Scientist: The target is ArsC, an arsenate reductase from Pseudomonadota, and the binder is a 93-residue minibinder.

Target sequence: MSTSLSTSMPVVRVLILCTGNSARSIMAEGAINALGRGRVLAYSAGSRPTGQVHPLALAQLARAGFAVGTPHSKSWDCFAAPGCPPMDFVITVCDNAAGETCPVWPGQPVRAHWSLPDPAAPAPHPEAQEAAFGAVFAEILRRVHAWLGDAPEALDQAALVERLRAIPIHPAPGAFDHAAP

Starting binder: MDVRELLNEEELKEKLEEVKEAVKEGKGGFSLVQFTYDEKHGVNLEFYPSEKTVDLIIFGEKFMYRKEYSLDEVKSVEDVIEIVARELEEVLQ

The two are predicted to dock like this:
Amino acid sequence: MSTSLSTSMPVVRVLILCTGNSARSIMAEGAINALGRGRVLAYSAGSRPTGQVHPLALAQLARAGFAVGTPHSKSWDCFAAPGCPPMDFVITVCDNAAGETCPVWPGQPVRAHWSLPDPAAPAPHPEAQEAAFGAVFAEILRRVHAWLGDAPEALDQAALVERLRAIPIHPAPGAFDHAAP
Amino acid sequence: MDVRELLNEEELKEKLEEVKEAVKEGKGGFSLVQFTYDEKHGVNLEFYPSEKTVDLIIFGEKFMYRKEYSLDEVKSVEDVIEIVARELEEVLQ
């Protein structure tokens, strides 16, 4: 059954969580906003925000041609307060955030865990660090494409939930060897 | 494009008062005013009372432009209209 074109579906809101809100969650927020076509809007936050966005996260977004402006590192408390529009989805991207006691989110969003290694973990040299960011960003893009496809504006909430739950969260063998988890 | 025609001034005024109260009470949170300037693009004002900032976001099919302002710069409906008009002109060139 086709959706009525005279009625726009409500904006779907996604909160992406990581402890520092400086790298993985910033990249995921940027990718989802760029690919969400105005129908799926992402926000990001941290349990212990660093206050600064990692330059290599911004570099990955820029190389992809995603115009993300000036994203900022912020506390997840911003999204738990009364008056905040409820999130439809909350996605954790690091294991530390998944294990922390989080606020009660208004609206009881659908939860998912997109475990990703920390690309800012110490690397033997700068090129290895850049490669780590590139690999994590590529995996973020794969998950976002699998979730949203080419026409997210045509997906209702049930379809978004079903597609989110179907995404394989197993990194390729060897791709993230020796990374936490 | 006339920004006044795109927004609900009454809703915006109410939201600005909510943000002012949240700042006075020391509350955090997130408030949003959204409007559309054509079929493919939207504009959000995202208010962060604990940070005392507001983000202006212009987004569409392939992009998202975001610029941060201090709440001291965004105190009235007129401030919002001026800021949105200026940033839309920059983006839409």

What is the site?

Colleague: A surface of helices, strands and loops, mixing polar and hydrophobic side chains. The starting binder has no reliable placement on it. Every structure and effect on binding here is a computational prediction, not a measurement. Each trial makes substitutions in the best binder so far, the parent.

Scientist: Are Leu32 to Gln and Ser50 to Ile likely to reinforce the interaction?

Colleague: No, they likely undermine it. The first strand loses a hydrophobic side chain and a loop gains one, but there are no trustworthy contacts to explain the result.

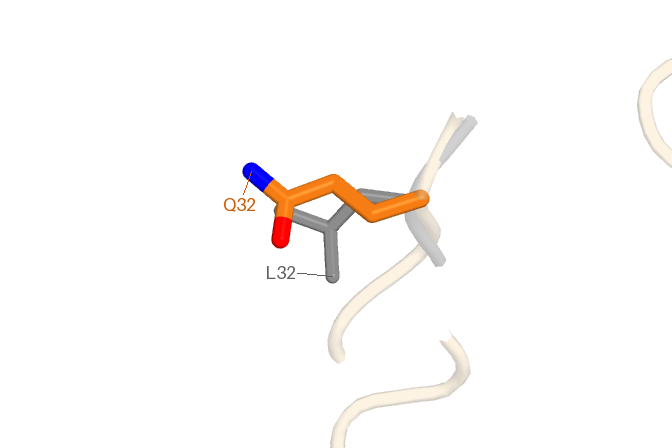
Leu32 to Gln, old binder overlaid on the new pose, with the old side chain gray and the new orange; target residues, otherwise blue, are too distant to appear. Dashes in these pictures mark polar contacts in a single prediction; the discussion ignores those that don't recur across predictions.

Scientist: Summarise the consequence of Glu46 to Asp, Tyr48 to Trp and Lys62 to Tyr.

Colleague: Reduced predicted binding. The second strand gets a shorter acid and a larger ring, and a loop loses a positive charge. The placement stays uncertain.

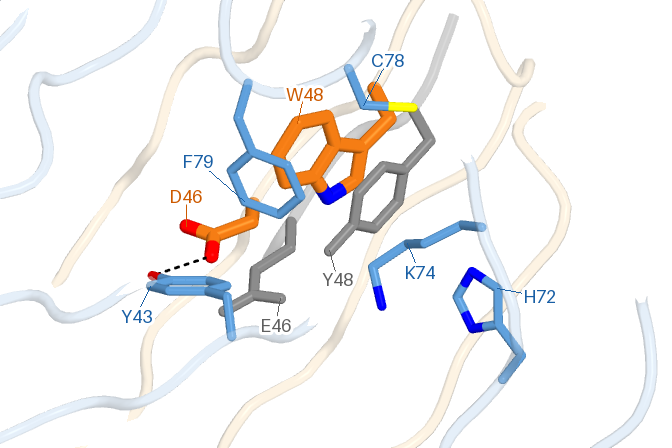
Tyr48 to Trp and Glu46 to Asp, with target Tyr43, His72 and Phe79.

Scientist: With Glu46 to Trp and Tyr65 to Val, does binding match, exceed or fall short of the parent's?

Colleague: It is predicted to fall short. The second strand gains an aromatic ring and the fourth loses one, without settling the binder.

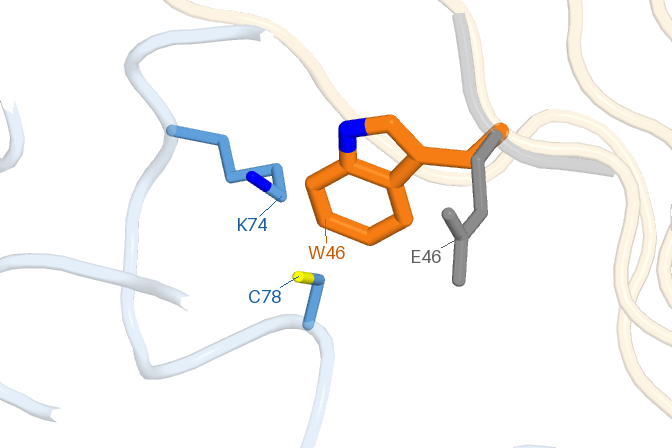
Glu46 to Trp, old binder overlaid on the new pose, with target Lys74 and Cys78.

Scientist: How does Glu46 to Tyr with Gly60 to Thr compare?

Colleague: It probably underperforms the parent. A ring replaces the acid and a branched residue replaces the third strand's flexible glycine, but no clear interface emerges.

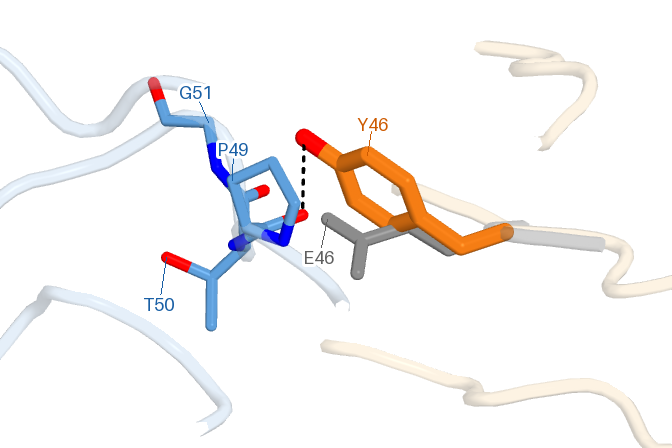
Glu46 to Tyr, old binder overlaid on the new pose, with target Pro49, Thr50 and Gly51.

Scientist: Asn44 to Arg and Gly60 to Phe: stronger or weaker?

Colleague: Weaker, by prediction. Adding positive charge and aromatic bulk to the strands leaves the pose unresolved.

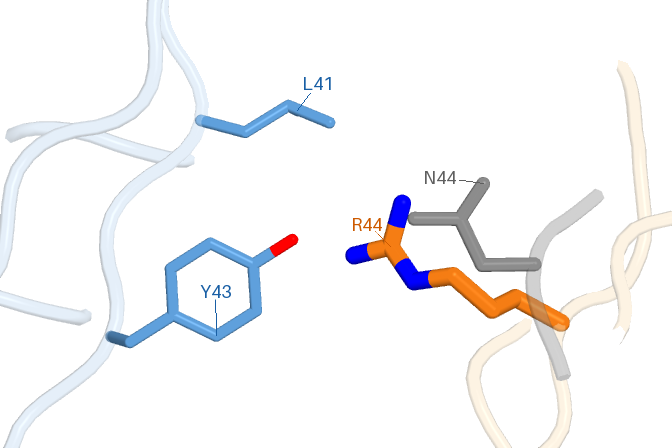
Asn44 to Arg, with target Leu41 and Tyr43.

Scientist: Characterise the effect of Phe30 to Leu and Asp55 to Glu.

Colleague: Unfavourable: modelled binding suffers. The first strand loses a ring and a third-strand acid lengthens, with no dependable contacts to interpret.

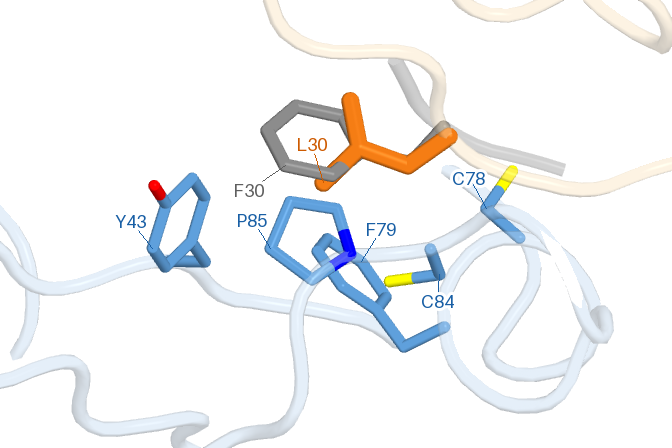
Phe30 to Leu, with target Phe79, Cys84 and Pro85.

Scientist: Would Phe63 to Lys and Tyr65 to His reinforce the interaction?

Colleague: No, they likely weaken it. The fourth strand becomes more polar, and where it meets the target remains unclear.

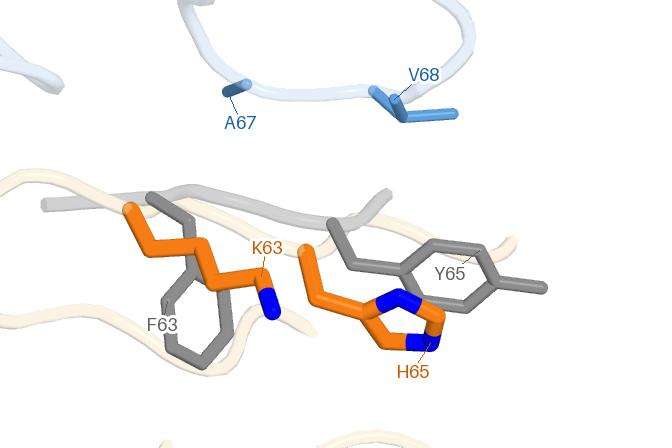
Phe63 to Lys and Tyr65 to His, with target Ala67 and Val68.

Scientist: Sum up Gln34 to Ile, Tyr48 to Thr and Tyr65 to Thr.

Colleague: Reduced binding is expected. These branched residues generally suit strands, but two large rings are lost, and no firm pose appears.

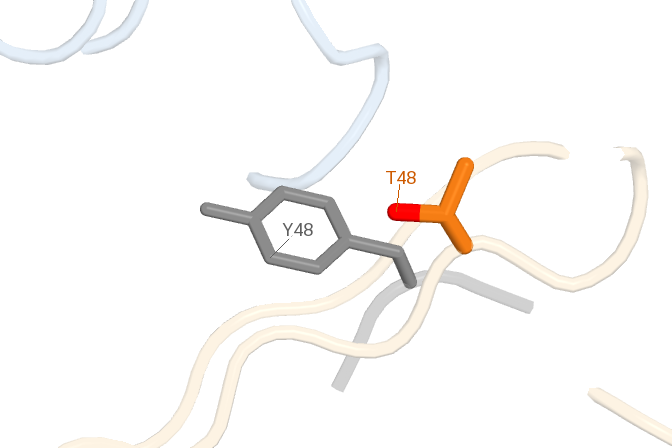
Tyr48 to Thr, old binder overlaid on the new pose, with no target residue near enough to draw.

Scientist: Do Glu46 to Ile and Asp55 to Thr retain the parent's binding?

Colleague: They fall short in the prediction. Removing two negative charges from the strands does not resolve the placement.

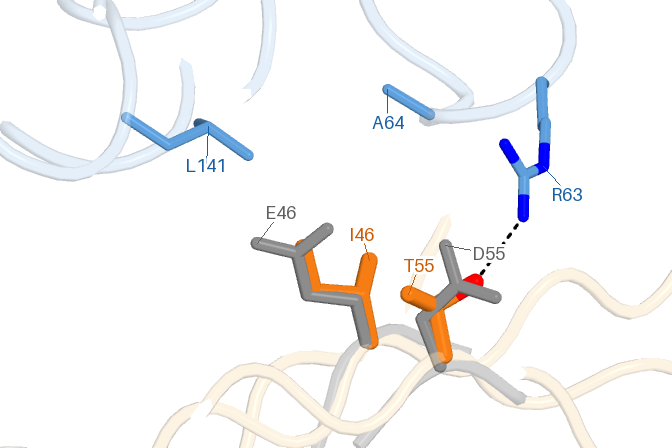
Glu46 to Ile and Asp55 to Thr, old binder overlaid on the new pose, with target Arg63, Ala64 and Leu141.

Scientist: Evaluate Asp55 to Thr, Gly60 to Gln and Glu61 to Ile.

Colleague: This variant probably does worse than the parent. The third strand and adjoining loop each lose an acid, but the structure is too uncertain to supply a reason.

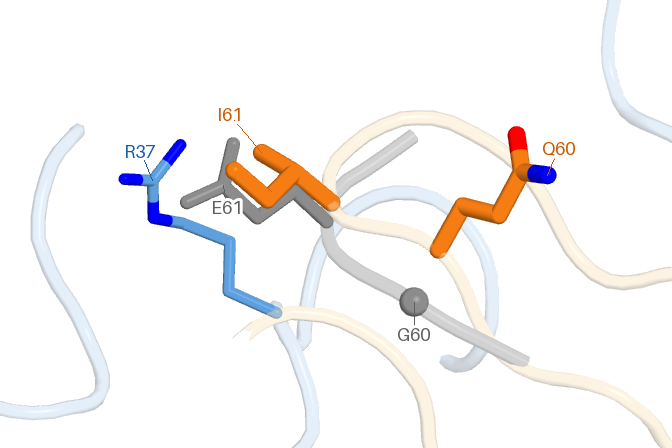
Glu61 to Ile and Gly60 to Gln, with target Arg37.

Scientist: Stronger or weaker with Gly29 to Tyr and Phe30 to Trp?

Colleague: Predicted weaker. Extra aromatic bulk where the first strand begins yields no convincing pose. The starting binder remains the parent.

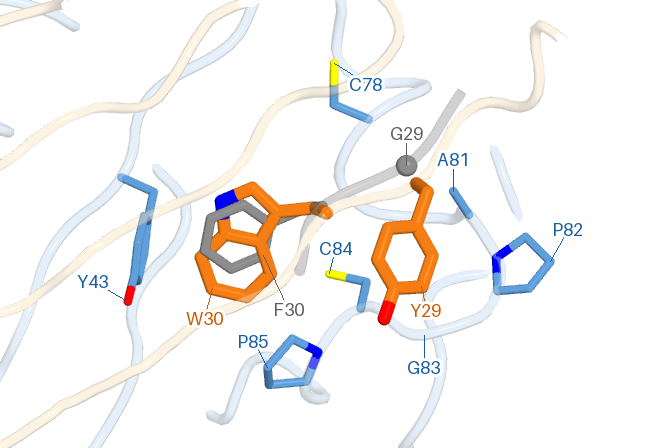
Phe30 to Trp and Gly29 to Tyr, with target Tyr43, Cys78 and Pro85.

Scientist: What is the effect of Asn8 to Asp and Glu68 to Tyr?

Colleague: Favourable: predicted binding improves, and this becomes the parent. The binder now has a credible pose, with Tyr68 on its fourth strand resting against target Thr70. Asp8, in a loop, makes no consistent contact. The ring's broad packing surface may be what helps, though the trial does not separate the two substitutions.

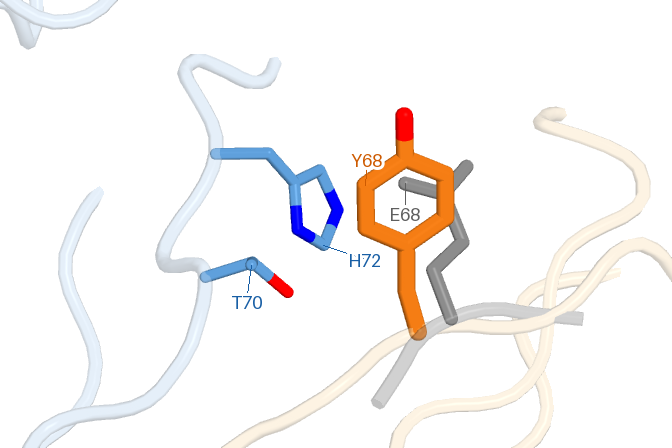
Glu68 to Tyr, with target Thr70 and His72.

Scientist: Are Phe30 to Asp and Gly60 to Pro likely to reinforce binding?

Colleague: No, they likely undermine it severely, so the parent stays. Binder Phe30 lies against target Phe79, Cys84 and Pro85, while Gly60 grazes target Arg37 and Gly38. The variant loses its defined pose. An acid plausibly suits that hydrophobic patch poorly, and proline may distort the third strand. Either could be responsible.

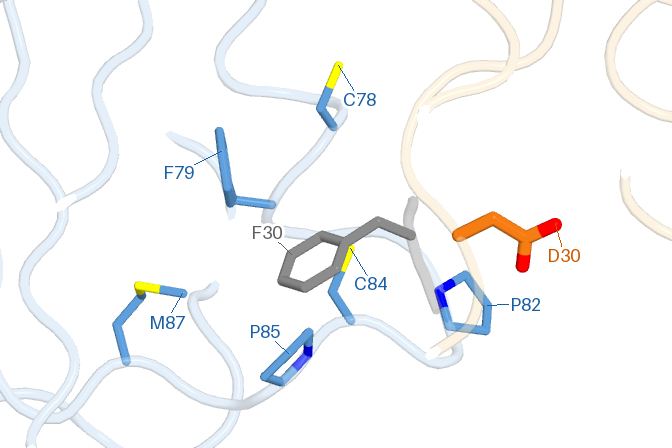
Phe30 to Asp, with target Phe79, Cys84 and Pro85.

Scientist: Summarise Glu51 to Thr, Gly60 to Ala and Met64 to Leu.

Colleague: Greatly enhanced predicted binding, and all three carry forward. Loop residue Glu51 contacts target Cys78, whereas Thr51 hydrogen-bonds to target His72 and sits against it and Lys74. Ala60 loses glycine's faint contacts. On the fourth strand, Met64 brushes target Asn33 and Ala67, while Leu64 brushes target Asn33, Arg37, Gly38, Val40 and Leu41.

The pose also shifts, bringing binder Tyr48 onto target His72 and binder Phe59 onto target Val11. The gain may reflect a better overall fit, so no single substitution gets the credit.

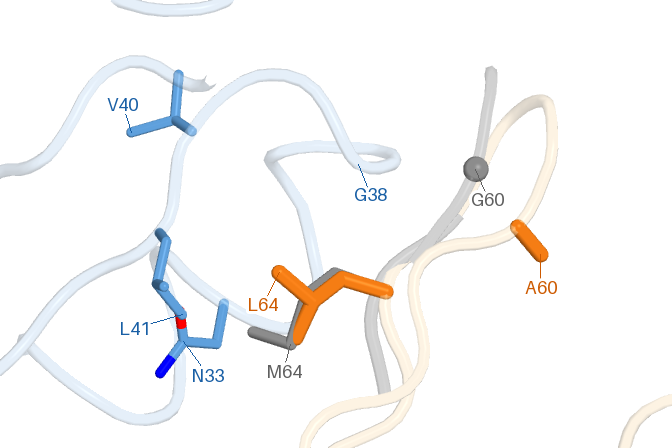
Met64 to Leu and Gly60 to Ala, old binder overlaid on the new pose, with target Asn33, Gly38, Val40 and Leu41.

Scientist: With Thr51 to Glu and Tyr68 to Glu, does binding match, exceed or fall short of the parent's?

Colleague: It is predicted to fall far short, and neither is kept. Glu51 loses the hydrogen bond to target His72 and lies against target Lys74 and Cys78. Tyr68 hydrogen-bonds to target Glu29 and covers target Thr70, Pro71 and His72. Glu68 keeps a backbone hydrogen bond to target Thr70 and bonds to His72, but packs only against that histidine.

Binder Thr53 also leaves target His72, and new backbone bonds from binder Phe30 and Arg66 apparently cannot compensate. Lost packing and an acid near target Glu29 may both hurt.

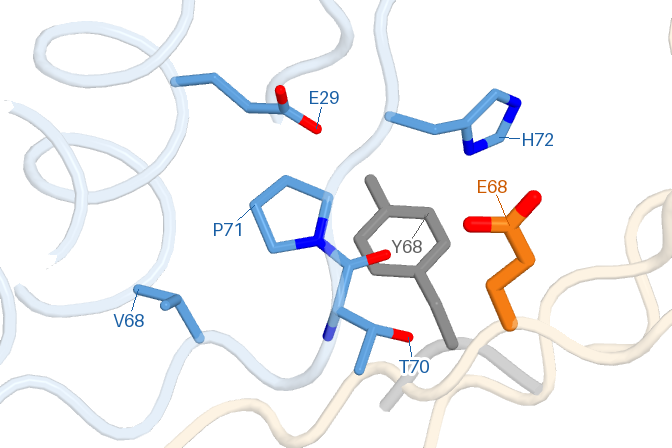
Tyr68 to Glu, with target Glu29, Thr70, Pro71 and His72.

Scientist: Evaluate Glu46 to Asp with Lys67 to Glu.

Colleague: It probably outperforms the parent, and replaces it. Glu46 hydrogen-bonds to target Tyr43 and packs against it, while the shorter Asp46 only just reaches it. Position 67, on the fourth strand, skims target Gly69 with either charge. These contacts do not explain the gain.

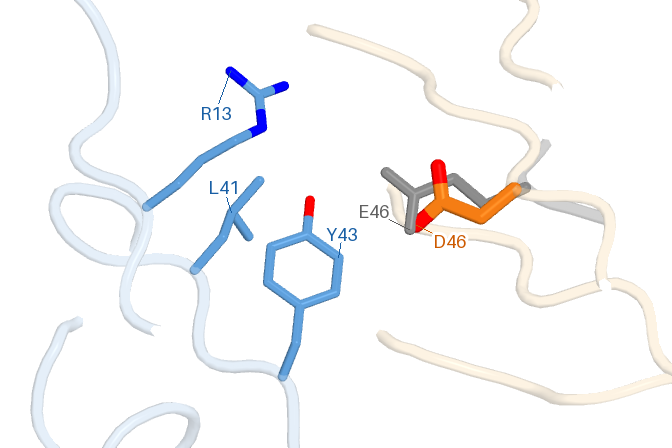
Glu46 to Asp, with target Arg13, Leu41 and Tyr43.

Scientist: Thr51 to Lys and Tyr68 to Glu: stronger or weaker?

Colleague: Much weaker in the prediction, so the parent stands. Lys51 still hydrogen-bonds to target His72 but loses threonine's packing. Tyr68 spans target Gly69 through His72, whereas Glu68 merely grazes target Thr70 and His72.

The pose shifts: binder Tyr48 and Thr53 leave target His72, while binder Leu32, Gln34 and Asp46 gain contacts on the target's strands. Both charges at position 51 fare badly, suggesting that fit matters there, but each comes with Glu68, which could account for the losses.

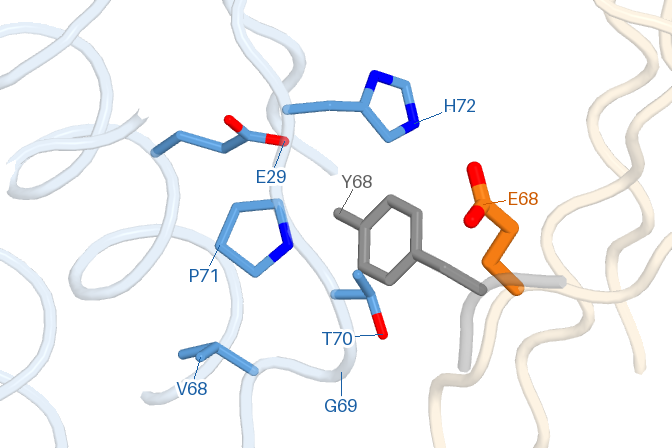
Tyr68 to Glu, with target Glu29, Gly69, Thr70 and His72.

Scientist: Characterise Thr36 to Asn with Phe59 to Leu.

Colleague: Favourable: computed binding improves, and both are kept. Position 36, on the first strand, has no lasting contact either way. On the third strand, Leu59 meets target Val11 just as Phe59 does, while binder Lys62 loses a backbone hydrogen bond to target Arg37. A smaller hydrophobic side chain seems sufficient, but the contacts leave the improvement unexplained.

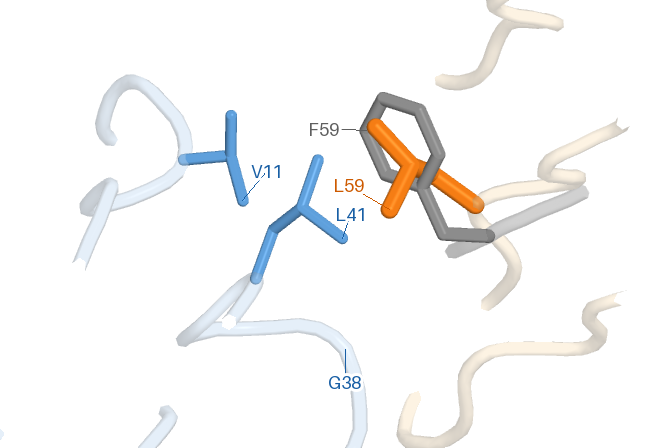
Phe59 to Leu, with target Val11, Gly38 and Leu41.

Scientist: Which design is best overall?

Colleague: That one, with a confidently modelled interface and far better predicted binding than the start. It carries Asp8, Asn36, Asp46, Thr51, Leu59, Ala60, Leu64, Glu67 and Tyr68.

Final binder: MDVRELLDEEELKEKLEEVKEAVKEGKGGFSLVQFNYDEKHGVNLDFYPSTKTVDLIILAEKFLYREYYSLDEVKSVEDVIEIVARELEEVLQ

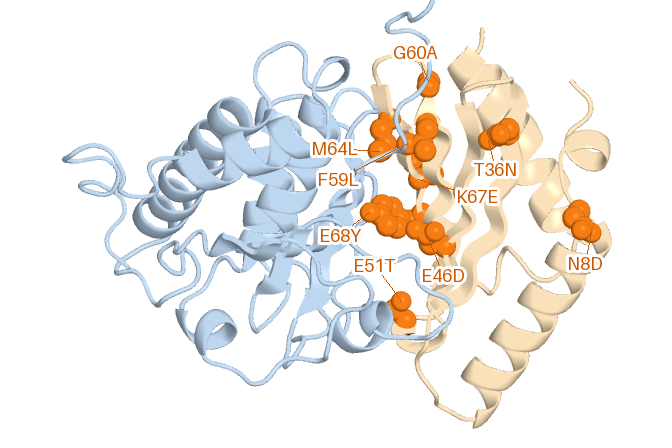
The final complex, target pale blue and binder pale orange, with side chains that differ from the start as orange spheres.

Scientist: What does this target want from a binder?

Colleague: The predictions favour surrounding target His72 with aromatic rings at binder positions 48 and 68 and small polar threonines at 51 and 53. They also favour hydrophobic cover: binder Phe30 on target Phe79, Cys84 and Pro85, Leu32 on target Pro85, Ile57 and Leu64 on target Leu41, and Leu59 on target Val11. Binder Arg66 adds a salt bridge to target Glu29, and binder Phe63 a backbone hydrogen bond to target Arg37.

They disfavour Asp30 combined with Pro60, and a long charged residue at 51 combined with Glu68. Every trial changes several residues, so these preferences are firmer for the combinations than for any single substitution.